The target is a PAS domain-containing protein from Oceanibaculum.

Target sequence: MSNNPDIIHPRARVFGAYWMSLPKRDFLPDRDQIDLLQLKEILPSFVILQYESPSMVRFRLAGTDEVRRYGFEITGRNYLDFVPEERRAQAVQTFQTMLNHPCGTRNLIETVTSSGRIVLNEAIGYPVRGSDGRADQMIFQSNDIEGRLKPHQRKDVVVEHRRLRERRFIDIGAGVPSLAA

Starting nanobody, numbered sequentially along the chain: QVQLVESGGGLVQPGGSLRLSCVASGFTFDSDVVFVMGWFRQAPGKEREGLSRIFIQGSGITSYSDSVKGRFTISRDNAKNTVYLQMNSLKPEDTAVYYCARSAGLYLTWDDMAYWGQGTQVTVSS

Computed backbone of the complex, before any changes:
């Protein structure tokens, strides 16, 4: 029996099953084998990141839900520019683990509002091999699974805390790292 | 209690410059919650217009509306809980009340501002 986490949201399950179905070379599919048009129903919630260096993790694709969340074009920008300074090293380490072990991730991210409301987001990510043969790209898909705010509620609710509630690694055939995180 | 207090407005001739300040209290800029702050303006009889935003956490990514890009610069001083708008090459059409705002938190767009300052008048006329 796999120790992989149960994926909660149906759209994340569709993405995970699709990724698992792709032909693999050394545990990873090639980016060129990914047909995002087959996933167009969930494409607005996708992000593709390319790890270029410990200081540069570039957005290669940002679905319309992610662009709307930020409110401007983010493709081509450095993901790390949007990460608080004290959390950048951990983010880079997580990306390196995904690419080098390799493995997927499932993250539960908790946002607590000033009224005590909790919004729980599920984000899953899987590594892919870039066109030059290097394992340097990652695809993420995320969904609010509890406490989702409707549009009219968004500006009346102040976020007080946002934290990683849980990070699980997904075994894609190479096992998972022993836990430090 | 969250407060945003703008200052630095006034009367200036066309081609002139002003620097607006927005001092925030009731929250800190060193939060691990990502939020944006921005500058908006509203001229009489017109809708409120977003001018610029800055991501307070991280490297300080900024964005600008086309109407002010190249003339206005948003910046921050996180130690002082303050955001600035440097306005150069001012034109009569920049005459408006200028507002500082902070996002609610989950969405960081122009439409998701939850806290607003009282505004400061900028008048550009000869």
């Amino acid at each position: 029996m796999s120790n992989n986490p149960d994926i909660i949201h149906p759209r994340a399950r569709v993405f995970g099953a699709y990724w698992m179905s792709l032909p693999k070379r050394d545990f990873l599919p090639d980016r060129d084998q990914i047909d995002l048009l087959q996933l167009k129903e969930i494409l607005p919630s996708f992000v593709i990141l390319q790890y270029e260096s410990p200081s540069m993790v570039r957005f290669r694709l940002a679905g319309t839900d992610e662009v709307r969340r930020y409110g401007f074009e983010i493709t081509g920008r450095n993901y790390l520019d949007f990460v608080p300074e004290e959390r950048r090293a951990q983010a880079v380490q997580t990306f390196q683990t995904m690419l080098n072990h390799p493995c997927g991730t499932r993250n539960l991210i908790e946002t607590v509002t000033s009224s005590g409301r909790i919004v729980l987001n599920e984000a899953i990510g899987y590594p892919v091999r870039g066109s030059d043969g290097r394992a340097d790209q990652m695809i993420f898909q995320s969904n609010d699974i509890e406490g989702r705010l409707k549009p009219h509620q968004r500006k009346d609710v102040v976020v007080e805390h946002r934290r990683l509630r849980e990070r699980r690694f997904i075994d894609i055939g190479a096992g998972v790292p022993s836990l430090a995180a | 209690q969250v407060q945003l207090v703008e200052s630095g407005g006034g009367l200036v001739q066309p081609g002139g410059s002003l620097r607006l300040s927005c001092v925030a209290s009731g929250f800190t800029f060193d939060s691990d919650v990502v939020f944006v702050m921005g500058w908006f303006r509203q001229a009489p009889g017109k809708e409120r217009e977003g001018l610029s935003r800055i991501f307070i956490q991280g490297s300080g990514i900024t964005s600008y509306s086309d109407s002010v890009k190249g003339r206005f610069t948003i910046s921050r001083d996180n130690a002082k809980n303050t955001v600035y708008l440097q306005m150069n090459s001012l034109k009569p059409e920049d005459t408006a009340v200028y507002y500082c705002a902070r996002s609610a938190g989950l969405y960081l767009t122009w439409d998701d501002m939850a806290y607003w300052g009282q505004g400061t008048q900028v008048t550009v006329s000869s």

All structures and outcomes here come from computation, not from experiment.

After Y107G in CDR3, how well does this nanobody bind?

Prediction: Probably less well than before. Y107 rests against the target's R69 and R154, and without it the model cannot place the binder reliably. Aromatic rings pair well with arginines, a support glycine presumably cannot replace. The starting design remains the parent, the best design so far, on which each round builds.

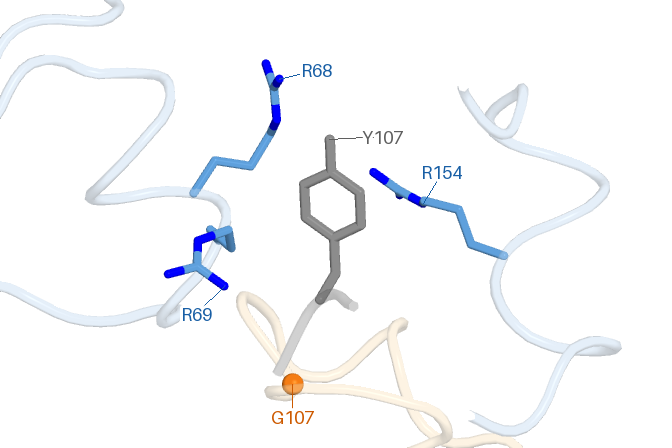
Y107G is overlaid on the parent's pose, with the old side chain gray, the new residue orange and the target's R68, R69 and R154 blue. In every panel, a dashed line is a polar contact in that particular model; only those that persist from model to model count as bonds in the text.

With D30Y in CDR1 and Q57G in CDR2, does the binder gain or lose affinity?

Prediction: It gains affinity. Y30 finds no lasting partner, and G57 only skims the target's V83, P84 and E85, where glutamine leaned on P84. Elsewhere, the binder's R102 and D111 gain hydrogen bonds to the target's V159 and K155, suggesting that the interface resettles. Neither swap can be credited alone, and both are carried forward.

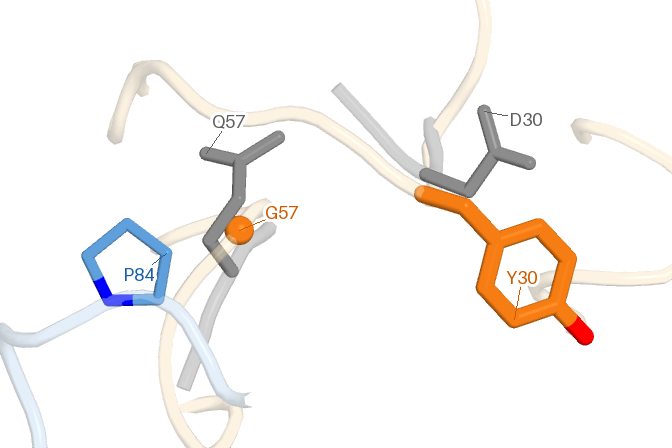
Q57G and D30Y are shown with the target's P84.

Does D111P in CDR3 leave binding intact?

Prediction: No, it impairs binding. The backbone hydrogen bond to the target's K155 survives, so the contacts do not explain the loss. Removing a negative charge or stiffening the loop may be responsible. The parent keeps D111.

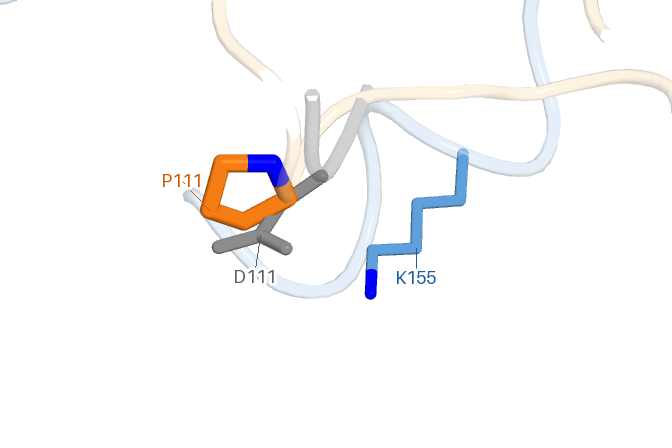
D111P is shown with the target's K155.

Does F55L in CDR2 leave the binder's affinity unchanged?

Prediction: No, affinity increases. Phenylalanine touches the target's F72 and F82, while leucine here touches only F82. Meanwhile the binder's V36, I61 and S63 close onto F72, although its R53 loses a hydrogen bond to the backbone of the target's Y70. A smaller hydrophobic residue may let its neighbours fit this aromatic patch better. L55 joins the parent.

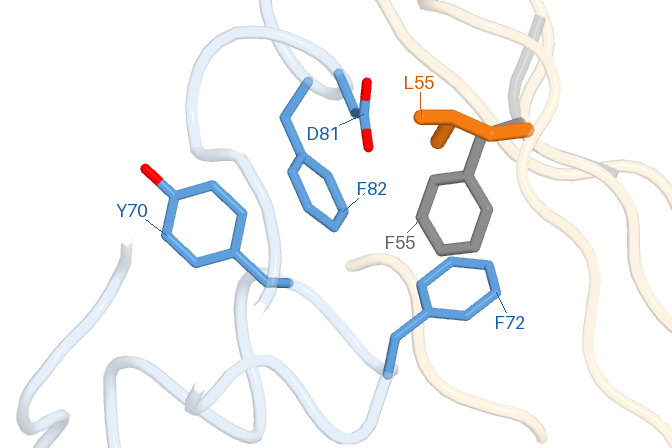
F55L is shown with the target's Y70, F72, D81 and F82.

Does A104V in CDR3 disrupt association with the target?

Prediction: Yes, association weakens. A104 makes a backbone-to-backbone hydrogen bond with the target's V159, which valine exchanges for contact with the target's R154. Branching so close to the main chain may hinder that pairing. The swap is dropped.

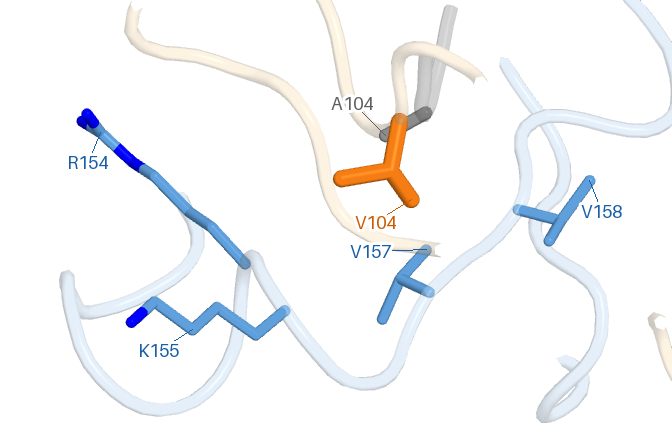
A104V is shown with the target's R154, K155, V157 and V158.

After G57M in CDR2 and G105D in CDR3, how well does the nanobody bind?

Prediction: Probably far less well. In the parent, G57 grazes the target around P84, and G105 grazes the target's V159 and R162. The variant has no dependable bound structure. Either site may lack room for a side chain, but this round cannot separate them. Both glycines stay.

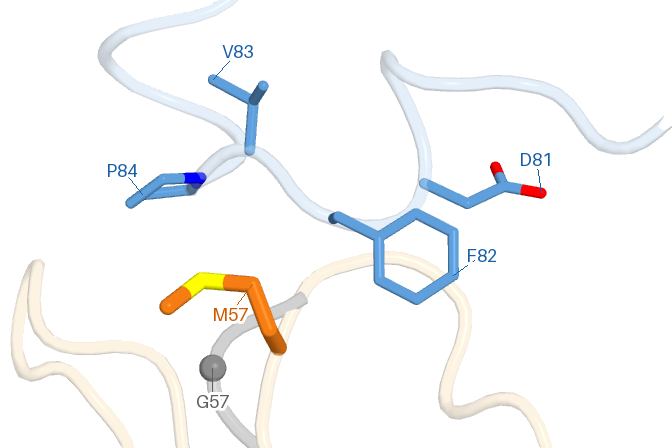
G57M is shown with the target's D81, F82, V83 and P84.

Does the CDR2 variant I61Y gain or lose affinity compared with the parent?

Prediction: It loses a great deal. I61 nestles among the target's F72, R77, D81 and F82. Tyrosine is longer and ends in a polar hydroxyl, so it may not fit there, though the modelled complex is too uncertain to show this. I61 is retained.

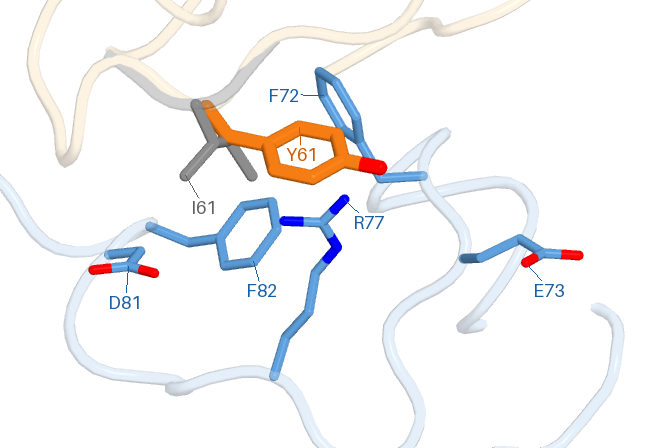
I61Y is overlaid on the parent's pose beside the target's F72, R77, D81 and F82.

Does D111R leave binding intact?

Prediction: No, binding suffers. In the current parent, D111 forms a salt bridge with the target's R68 and a backbone hydrogen bond to its K155. Arginine holds neither. Since proline also fares worse, this basic patch seems to prefer an acidic partner, and D111 stays.

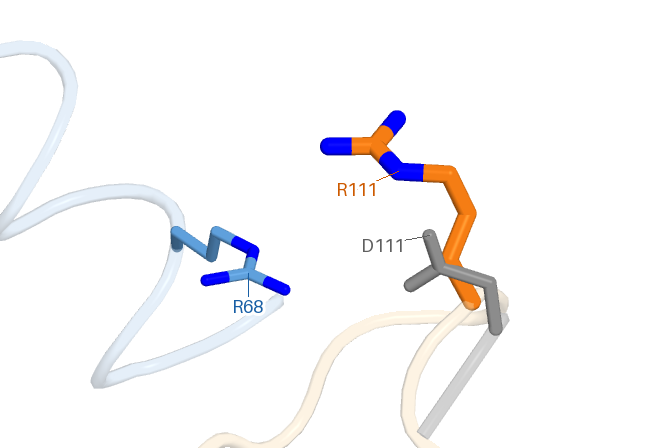
D111R is shown with the target's R68.

Do V33T in CDR1 and T109E in CDR3 leave affinity intact?

Prediction: No, affinity drops. T33 keeps valine's contacts with the target's V159 and H161 and adds R162, while E109 adds a salt bridge to the existing contact with the target's R68. These apparent gains do not explain the result, though stripping water from polar groups can cost more than their contacts repay. Neither swap is kept.

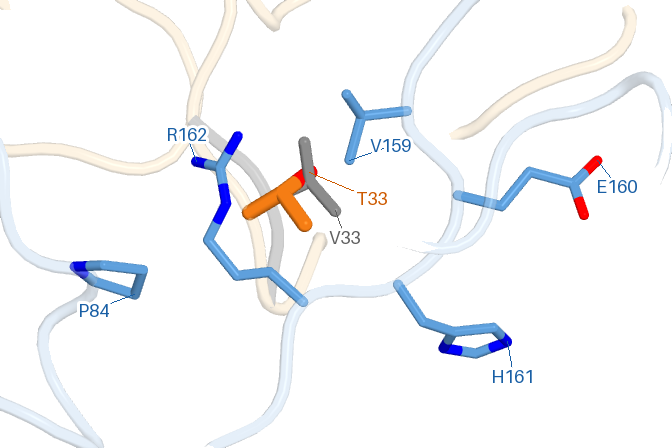
V33T is shown with the target's V159, H161 and R162.

Do G57S and the CDR3 swap Y115A disrupt association?

Prediction: Yes, association is weakened. Serine, like glycine, only brushes the target around P84. A115 gives up most of tyrosine's packing against the target's V158, although the binder's A114 gains a backbone hydrogen bond with the target's D156. The lost ring is a plausible cause, but serine may contribute. The parent is unchanged.

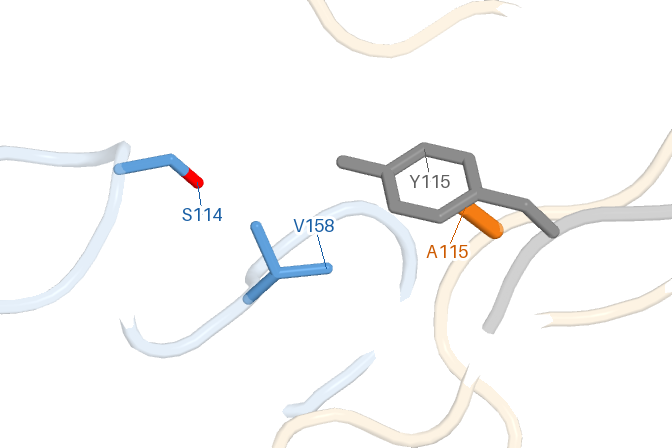
Y115A is shown with the target's S114 and V158.

After L106E and Y107G in CDR3, how well does the nanobody bind?

Prediction: Probably far less well. L106 lies against the target's T111, L149 and V159, and Y107 against its R69 and R154. Their replacements scarcely reach the target, and the binder's A104 loses its backbone pairing with V159. Putting a charge at a largely nonpolar site while removing the adjacent ring likely loosens this stretch of the loop. Both swaps are discarded.

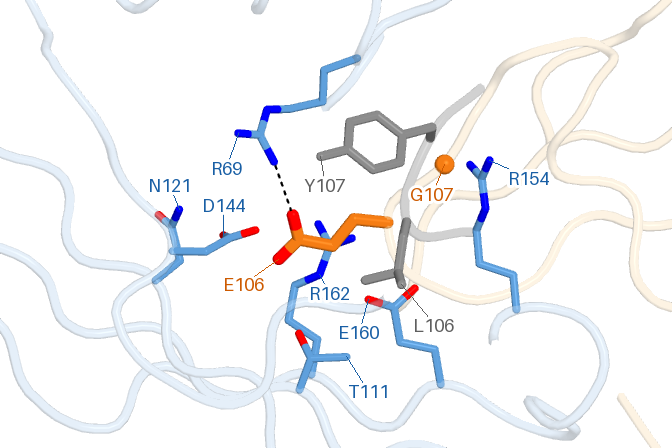
L106E and Y107G are shown with the target's R69, T111, R154, E160 and R162.

Does the G57F variant gain or lose affinity?

Prediction: It loses affinity sharply. No trustworthy binding arrangement emerges. With position 57 changed alone, the case grows that a bulky side chain has no room beside the target's V83, P84 and E85, or that CDR2 needs glycine's flexibility. G57 remains.

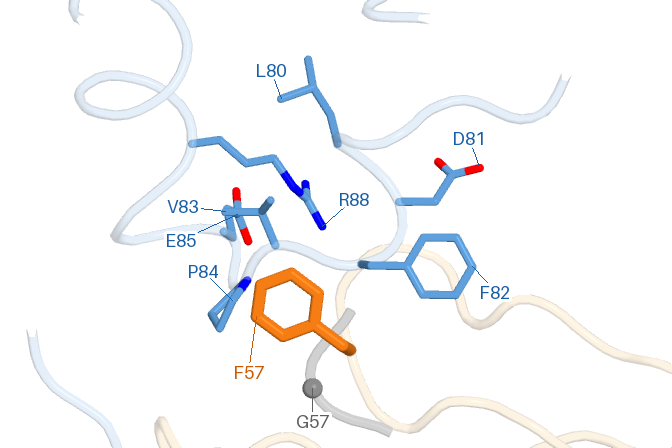
G57F is overlaid on the parent's pose beside the target's F82, V83, P84 and E85.

Does A104F leave binding intact?

Prediction: Yes, essentially untouched. Unlike valine, phenylalanine preserves the backbone pairing with the target's V159, and it spreads over the target's T113, L149, R154 and V157 through V159. However, the binder's L106 loses its hold on L149 and V159, so the ring may merely replace existing packing. The parent keeps A104.

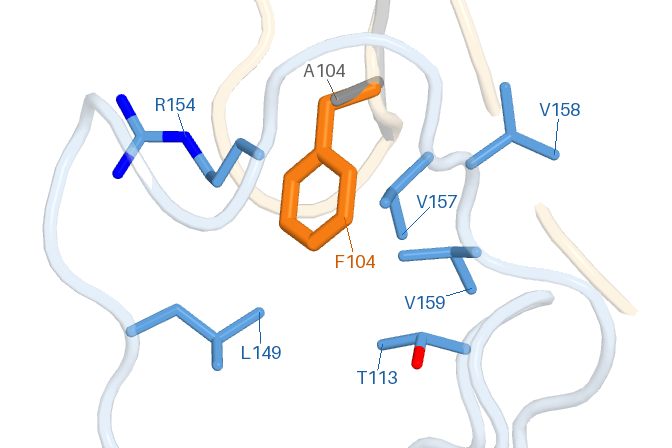
A104F is shown with the target's T113, L149, R154 and V159.

Does T109G leave the binder's affinity unchanged?

Prediction: No, affinity rises. Threonine sits against the target's R68, whereas glycine only grazes its G71, so direct contacts do not account for the gain. Glycine may let CDR3 adopt a more comfortable shape. G109 becomes part of the parent.

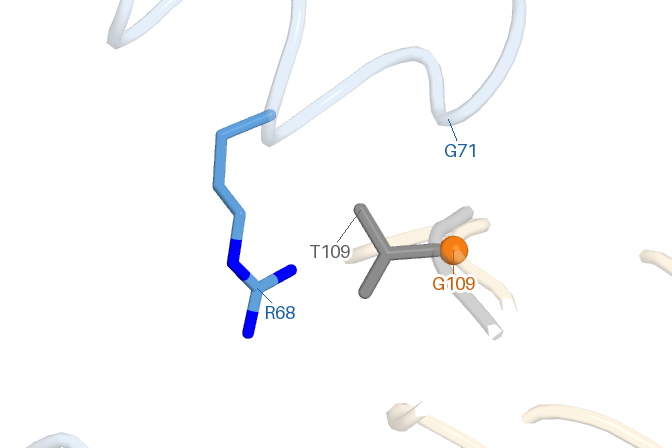
T109G is shown with the target's R68 and G71.

Do D32G in CDR1 and T62R in CDR2 disrupt association?

Prediction: No, association is about the same. G32 keeps the backbone hydrogen bond to the target's R87 but loses aspartate's bond to its H161, which also slips away from the binder's V33. R62, like threonine, hardly meets the target's F72 and R77. The H161 contacts appear dispensable in this pair, but with no clear gain the parent stands.

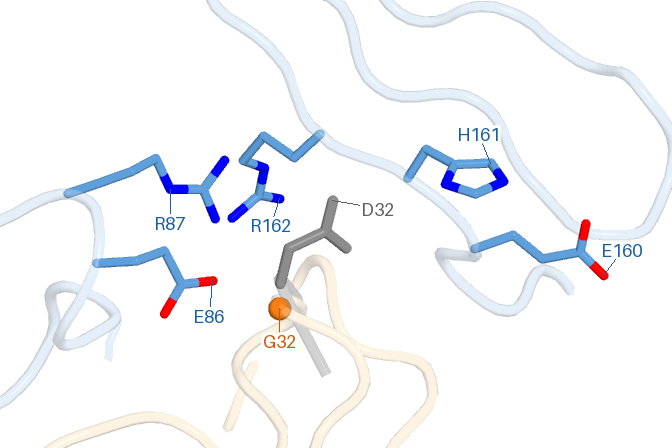
D32G is shown with the target's E86, R87 and H161.

After T62Q, how well does the nanobody bind?

Prediction: Probably about as well as before. Glutamine also stays on the fringe of the target's F72 and R77, and the binder's A114 loses contact with the target's K155 at no evident cost. Position 62 seems tolerant because it contributes little. T62 stays.

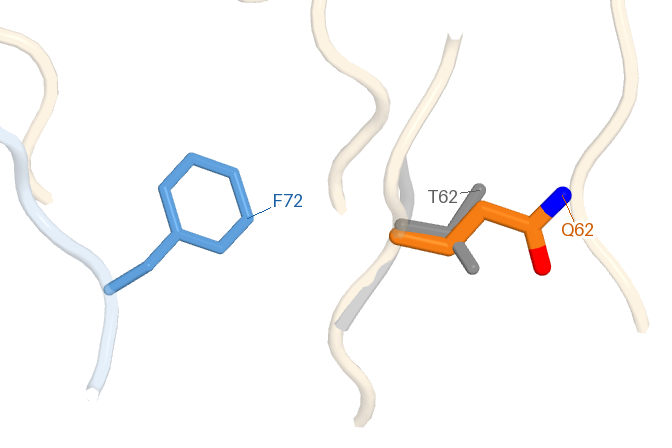
T62Q is shown with the target's F72.

With G57D and the CDR3 swap D112I, does the binder gain or lose affinity?

Prediction: It loses heavily. Isoleucine cannot make D112's salt bridge with the target's R68, and D57 brings bulk and charge to a site that lies beside the target's P84 in the parent. The variant's placement is uncertain, and either swap could be responsible. Neither is carried forward.

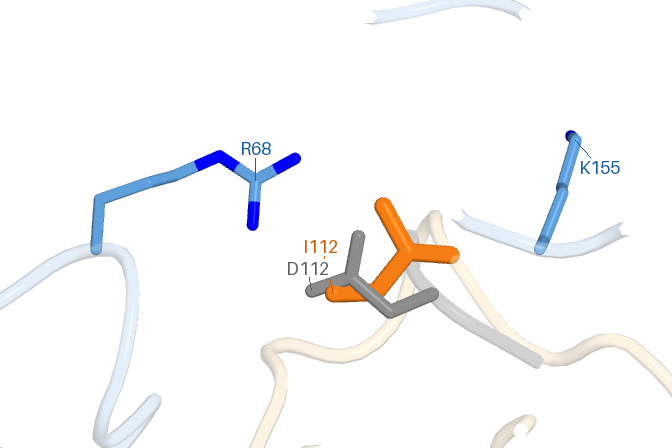
D112I is overlaid on the parent's pose beside the target's R68 and K155.

The best design overall carries D30Y, F55L, Q57G and T109G, and is predicted to bind far better than the start, with a confidently modelled interface.

Final sequence: QVQLVESGGGLVQPGGSLRLSCVASGFTFYSDVVFVMGWFRQAPGKEREGLSRILIGGSGITSYSDSVKGRFTISRDNAKNTVYLQMNSLKPEDTAVYYCARSAGLYLGWDDMAYWGQGTQVTVSS

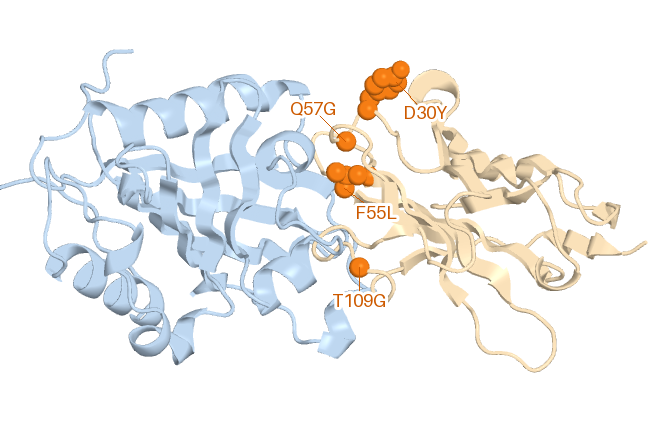
The final complex shows the target in pale blue and the binder in pale orange, with side chains that differ from the start as orange spheres.

The predictions favor a binder that covers the target's F72 and F82 with medium-sized hydrophobic side chains, L55 and I61, supported by V36, R53 and S63. Nearby, the binder's S59 hydrogen-bonds to the target's D81. Glycine is preferred at binder position 57: every variant replacing it fares worse, although only phenylalanine is tested alone.

In CDR3, the models favor backbone pairing of position 104 with the target's V159, and the best design also pairs L108 with the target's R69. They favor an aromatic residue at 107 and an acid at 111, facing the target's basic side chains. Paired swaps suggest, less firmly, a hydrophobic residue at 106, an acid at 112 and a ring at 115. Glycine does best at 109, while position 62 in CDR2 tolerates change.

The predictions argue against bulk at binder position 57, tyrosine at 61, valine at 104, proline or arginine at 111, and stripping the ring from 107.